# A nanobody against mycothiol acetyltransferase

The surface covered by this nanobody combined exposed aromatic rings, acidic side chains and loops whose backbone was open to hydrogen bonding. It belonged to mycothiol acetyltransferase from Planctomycetes bacterium Pla163, and all three of the binder's variable loops, CDR1 to CDR3, lay against it.

Target sequence: MIRRLVPSDAEAFATLRSASLADVPDAFAASPATDRFTNTDAVRELLDPAAPAPVLGAFRGDELVGAAGLFVPHHAKMEHKAVVWGTYVMPAARGSGLGEALMRALVDAARAMPGIDWVALDVSVTAAAAHRLYERIGFSSWGLEPDGLRVAGRSIDVHHMGLRL

Starting nanobody: QVQLQESGGGLVQAGGSLRLSCAASGTFYGINAMGWYRQAPGKERELVAGILSYGKTKYADSVKGRFTISRDNAKNTVYLQMNSLKPEDTAVYYCAVVPKPYSSLGGFEDYWGQGTQVTVSS

Backbone model:
Amino acid sequence: MIRRLVPSDAEAFATLRSASLADVPDAFAASPATDRFTNTDAVRELLDPAAPAPVLGAFRGDELVGAAGLFVPHHAKMEHKAVVWGTYVMPAARGSGLGEALMRALVDAARAMPGIDWVALDVSVTAAAAHRLYERIGFSSWGLEPDGLRVAGRSIDVHHMGLRL
Amino acid sequence: QVQLQESGGGLVQAGGSLRLSCAASGTFYGINAMGWYRQAPGKERELVAGILSYGKTKYADSVKGRFTISRDNAKNTVYLQMNSLKPEDTAVYYCAVVPKPYSSLGGFEDYWGQGTQVTVSS
Repeated sequence: MIRRLVPSDAEAFATLRSASLADVPDAFAASPATDRFTNTDAVRELLDPAAPAPVLGAFRGDELVGAAGLFVPHHAKMEHKAVVWGTYVMPAARGSGLGEALMRALVDAARAMPGIDWVALDVSVTAAAAHRLYERIGFSSWGLEPDGLRVAGRSIDVHHMGLRL
Repeated sequence: QVQLQESGGGLVQAGGSLRLSCAASGTFYGINAMGWYRQAPGKERELVAGILSYGKTKYADSVKGRFTISRDNAKNTVYLQMNSLKPEDTAVYYCAVVPKPYSSLGGFEDYWGQGTQVTVSS
């Protein structure tokens, strides 16, 4: 089941966020030691119903097993964009179609946001399955950034992708 | 990276007012959250006031009704208007900012100012 997360989901999301940053460090620039949304109180604020952009969760039963969010840049010339962040599905839940369902729901959520007509995301080249999924949904790569991340001294290239709504 | 420029601290008599400001600059898609913290000698740093990107505010109980937080999104600047100051408000005040990351792979991290001293004399 895919739904918008609410403040009562904050502990589950903070746990999932921390796990994602530890599980796939090559897929994120964020670190579990410094990321604000590994803290439950900060997540409770993030998930406030008044927030203009949602975080969606993928559930198996009552267990949160995946999440992805949106935010909108505050620059006046970029207010037409929604940026995907924090996309993760736990290993035990992969291969069940939840990742695709989650991302399709996130695109639908972006489509419902006033004034948004472009969805942007970045994906590490090491996340080939995610890249293929994004292409199936309709994202197109418009650039490959060499040396986009350095993780434990290793250089990792990053795809820049977009979807026009 | 993010750079913070704080100003507005100083010495003031009890009952007086001060206005703190903090401007954020750097590479980011905007500011997710801004706020002020304070630390008195021998005490832990505590939240004074915070303001989210969509305008929701929060205040420590000890400052409600006396302090007002506001932000100017065009200047990426947060302000703290401090009225009816008391000696117990004496502390180093720190600006804190959580940018929206420039990359979708990035994190939402706290950046801290160097602090500005506020001293309220009786």

Every structure and effect described here came from a computer model's prediction, and none was measured. Each mutant was made from, and compared with, the best design so far, called the reference. Residues are numbered sequentially along each chain, without an antibody numbering scheme, and all mutations are in the binder.

## CDR2 and CDR1 around the target's E45 and L46

Y54L replaced a CDR2 tyrosine that rested on the target's A50, A51 and P52 and hydrogen-bonded to the backbone of its E45. By the model, the mutant was far less likely to bind than the starting design. It could not be placed reliably on the target, which suggested that leucine was a poor substitute for the flat, hydroxyl-bearing ring.

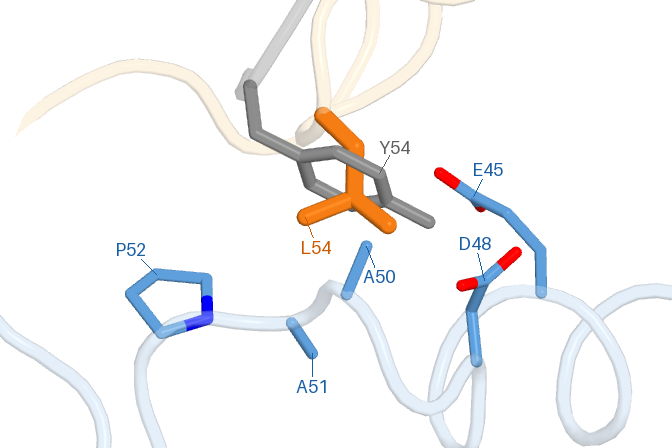
Y54L beside target E45, D48 and A50 to P52, with the old side chain in gray, the new one in orange and target residues in blue. Only one of the repeated predictions is pictured each time, with dashes for its possible hydrogen bonds; the text follows the consensus of the predictions, so the two can differ.

N32Y enlarged a CDR1 asparagine that only grazed the target's F37. The model judged this mutant more likely to bind, and it became the reference. The tyrosine packed against target F37 and L46, probably covering hydrophobic surface that the small polar amide had left open. Nearby, binder L52 gained contact with target E45, while binder Y54 lost its hydrogen bond to that residue's backbone.

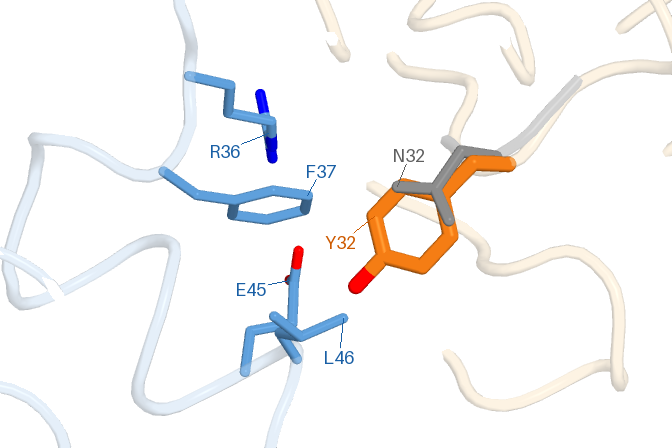
N32Y with target R36, F37, E45 and L46.

## CDR3 along the target's D35 to F37

G107L added a side chain where a glycine had lightly touched the target's R17, A30 and D35. Predicted binding became far less likely, and no dependable pose emerged. There may have been no room for leucine, or the loop may have needed glycine's backbone freedom.

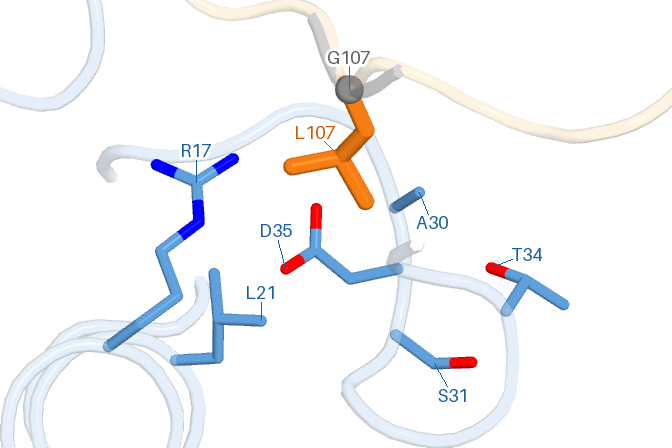
G107L among target R17, A30, T34 and D35.

F108V shrank a residue whose ring lay against target F37, F71 and W85 and whose backbone hydrogen-bonded to target D35 and R36. This mutant was much less likely to bind, by the model. Valine kept those bonds and touched R36 and F37, but no longer reached F71 or W85. It was probably too small to fill this aromatic site.

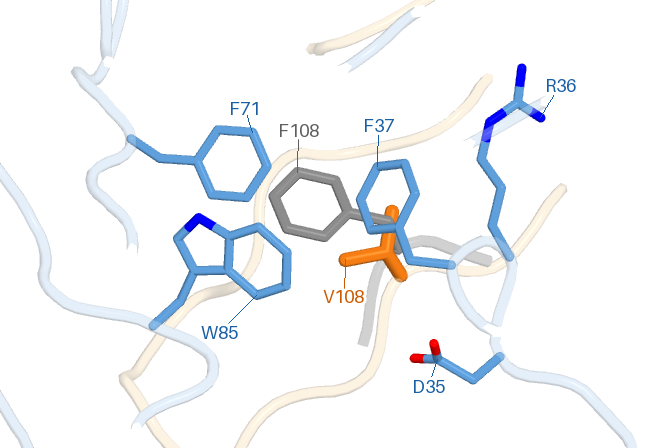
F108V with target D35, R36, F37, F71 and W85.

## CDR2 residues 52 to 54

L52F put a ring in place of a leucine that leaned on the target's E45. The computed likelihood of binding was about the same, so leucine stayed. Phenylalanine met the same glutamate and apparently found nothing more to cover, while binder F108 lost its hydrogen bond to target D35.

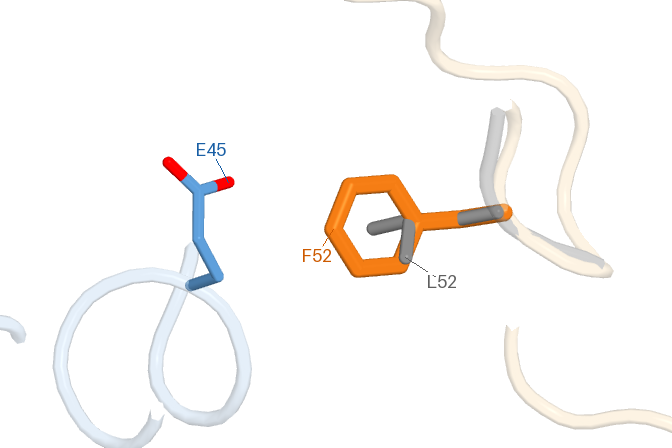
L52F next to target E45.

S53G removed a small side chain at the fringe of the target's H74. The model found binding about as likely as before, and serine was retained. Glycine made similarly faint contact with H74, suggesting that the hydroxyl had contributed little.

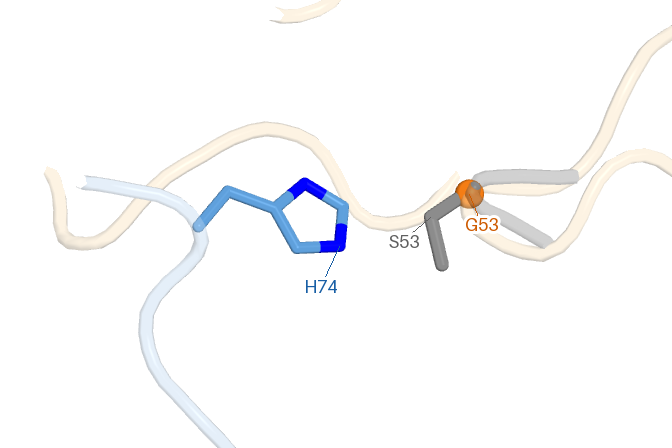
S53G near target H74.

Y54D exchanged the ring lying over target A50, A51 and P52 for a short acid. Binding was far less likely in the prediction. Aspartate only brushed P52, and binder K56 stopped packing against target D48. Lost nonpolar coverage was the likely cause, perhaps compounded by a negative charge near D48.

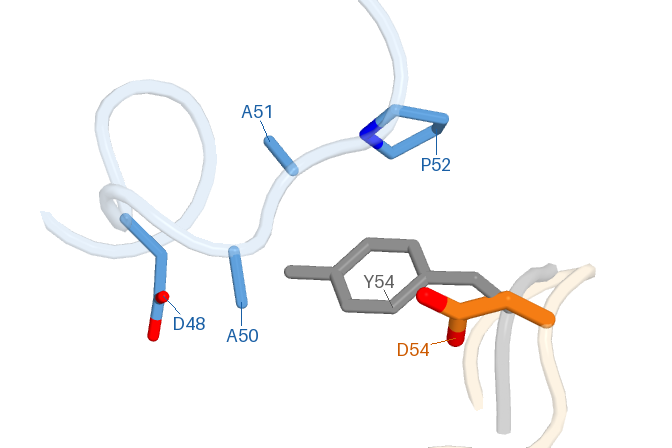
Y54D with target D48, A50, A51 and P52.

## CDR3 residues 100 and 102

K100L replaced a lysine that lay against the target's F71 and hydrogen-bonded to the backbone of its V72. The mutant was more likely to bind, by the model, and was carried forward as the reference. Leucine gave up that bond but packed on both F71 and H74, and the backbone of binder I31 gained a hydrogen bond to target H74. An uncharged side chain probably suited these rings better, since partly burying a charge is costly.

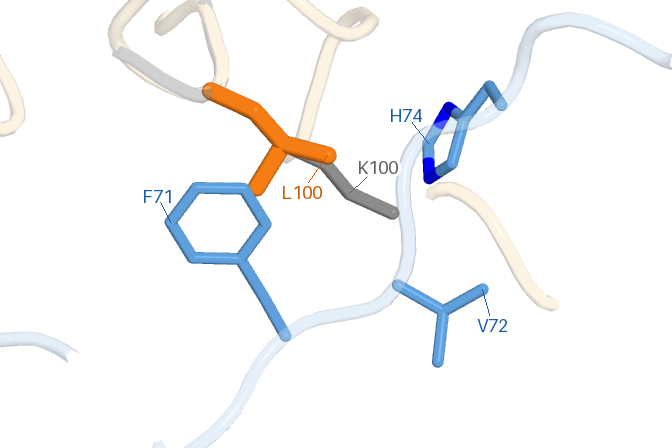
K100L with target F71, V72 and H74.

Y102D changed a tyrosine that had no lasting contact with the target. The model rated binding more likely, and D102 joined Y32 and L100 in the reference. Aspartate had no steady partner either. Binder S103 lost its hydrogen bond to target D122, and binder K58 came near the like-charged target R36, so the contacts did not explain the gain.

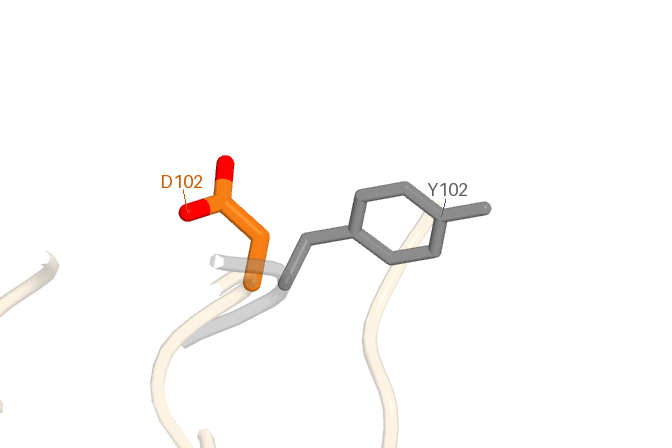
Y102D, with no target residue close enough to be drawn.

## The target's A50 to P52 loop and its F37 and W85 rings

Y54M substituted a flexible, nonpolar chain for the tyrosine covering target A50, A51 and P52. The prediction made this mutant less likely to bind. Methionine held on to A50 alone. Taken with leucine and aspartate, it suggested that this loop called for a broad ring and that hydrophobicity alone was insufficient.

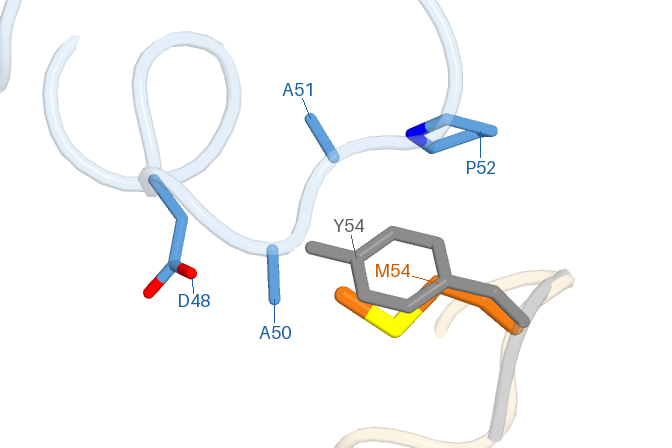
Y54M beside target D48, A50, A51 and P52.

F108L removed the ring that, in this reference, sat against target F37 and W85. By the model, the chance of binding fell sharply. Leucine kept F37 and the backbone bond to target R36, but lost W85 and the bond to target D35. Binder Y32 also lost contact with target L46, hinting that the ring helped seat other parts of the nanobody.

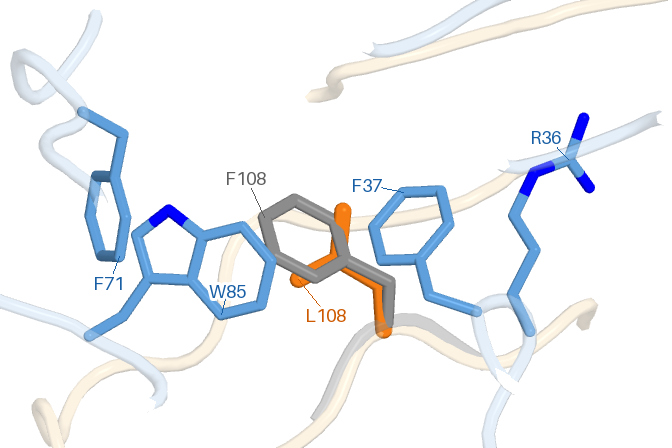
F108L with target R36, F37, F71 and W85.

## Around the target's H74

G30D placed an acid at a CDR1 glycine that scarcely touched the target's H74. The resulting nanobody was predicted to be less likely to bind. Aspartate packed on H74 and hydrogen-bonded to its backbone, and binder Y29 gained a bond to target H75. However, the backbone bonds from binder F28 to H75 and from binder Y29 and I31 to H74 disappeared. The new contacts apparently displaced a better arrangement.

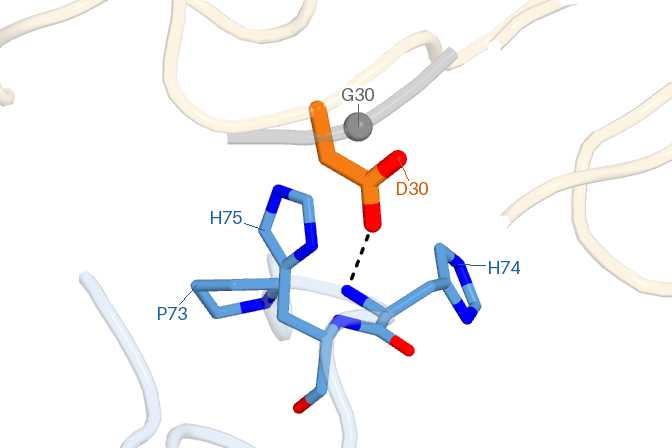
G30D with target P73, H74 and H75.

L100K returned lysine to the position where leucine lay against target F71 and H74, this time with binder D102 present. The model scored it as less likely to bind. Lysine regained its bond to the backbone of target V72, but the packing on H74 and binder I31's bond to it were lost. Leucine was thus favored in both backgrounds, probably for its fit against the histidine.

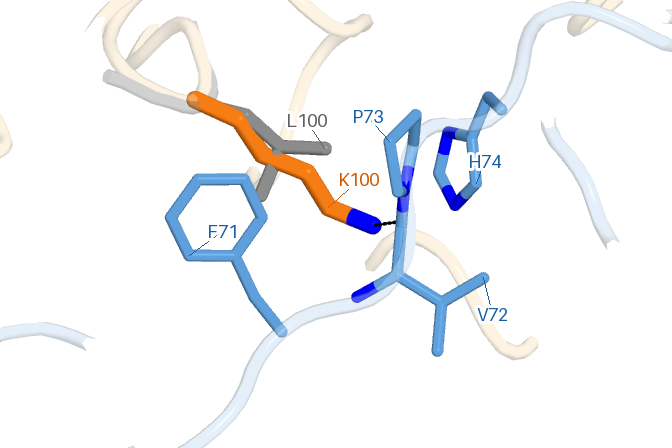
L100K with target F71, V72, P73 and H74.

## CDR3 against the target's F37 and W85

F108I offered a branched aliphatic chain in place of the ring touching target F37 and W85. This mutant came out far less likely to bind in the model. Isoleucine kept both partners and the backbone bonds, so its own contacts did not explain the drop. Elsewhere, binder P101 lost target F71 and binder L105 lost target F28. Together with valine and leucine, this suggested that phenylalanine's size and flat shape helped position CDR3.

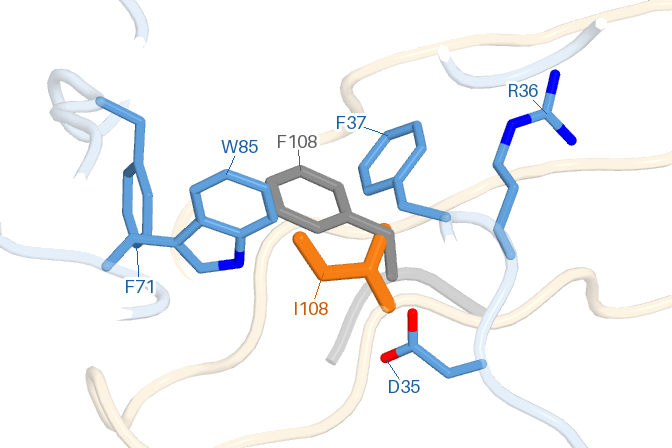
F108I with target D35, R36, F37, F71 and W85.

## CDR1 and CDR2 beside the target's H74

G30S introduced a small, neutral side chain at the glycine skirting target H74. Binding became less likely, according to the model. Serine made the same new contacts as aspartate had, and the same backbone bonds from binder F28, Y29 and I31 were lost. The difficulty therefore seemed to lie in having a side chain here, whether charged or not.

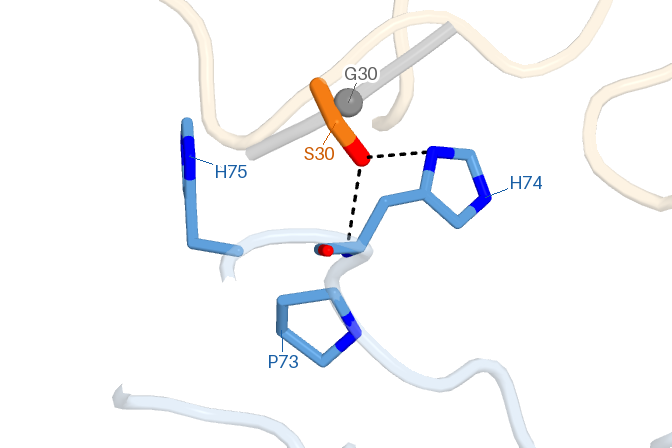
G30S beside target P73, H74 and H75.

S53Q lengthened the CDR2 serine that only just reached the target's H74. The model put this mutant far below the reference in likelihood of binding. Glutamine found no stable partner on the target, and the contacts gave no clear cause. Since glycine had been tolerated, added bulk may have disturbed the loop.

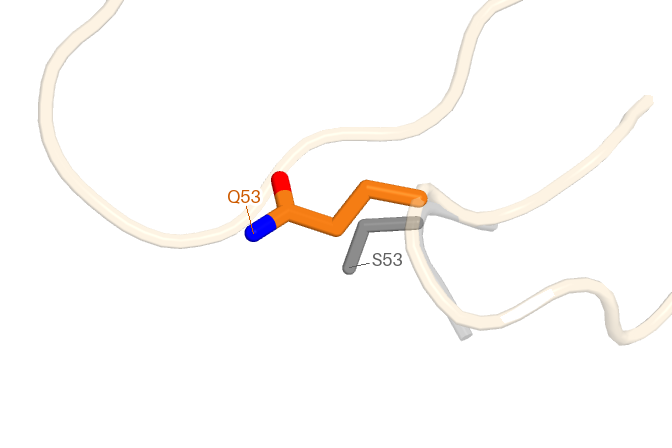
S53Q with the old binder laid onto the new pose and no target residue near enough to be drawn.

## The whole interface

The best design carried N32Y, K100L and Y102D. By the model, it was far more likely to bind than the starting nanobody, and its interface was predicted with confidence.

Final nanobody: QVQLQESGGGLVQAGGSLRLSCAASGTFYGIYAMGWYRQAPGKERELVAGILSYGKTKYADSVKGRFTISRDNAKNTVYLQMNSLKPEDTAVYYCAVVPLPDSSLGGFEDYWGQGTQVTVSS

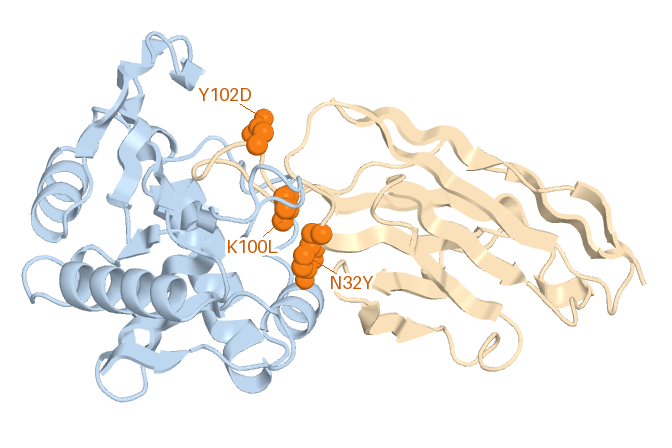
The final complex, with the target in pale blue, the binder in pale orange and the side chains that differ from the start as orange spheres.

The predictions favored aromatic side chains at three binder positions: F108 against target F37 and W85, Y54 across target A50 to P52, and Y32 against target F37 and L46. They preferred leucine to lysine at binder position 100, beside target F71 and H74, and aspartate to tyrosine at 102, for no evident reason.

Other modelled contacts were never tested by mutation. Binder K56, K58 and D110 formed salt bridges with target D48, E45 and R36, respectively. Binder Y29 packed against target F71, P73 and M78, while binder S104 and L105 engaged the region around target D122.

The predictions argued against nonaromatic replacements at binder positions 54 and 108, against adding side chains at G30 or G107, and against lengthening S53. Overall, they favored a binder that covered the target's nonpolar patches while preserving the backbone hydrogen bonds along its H74 and H75.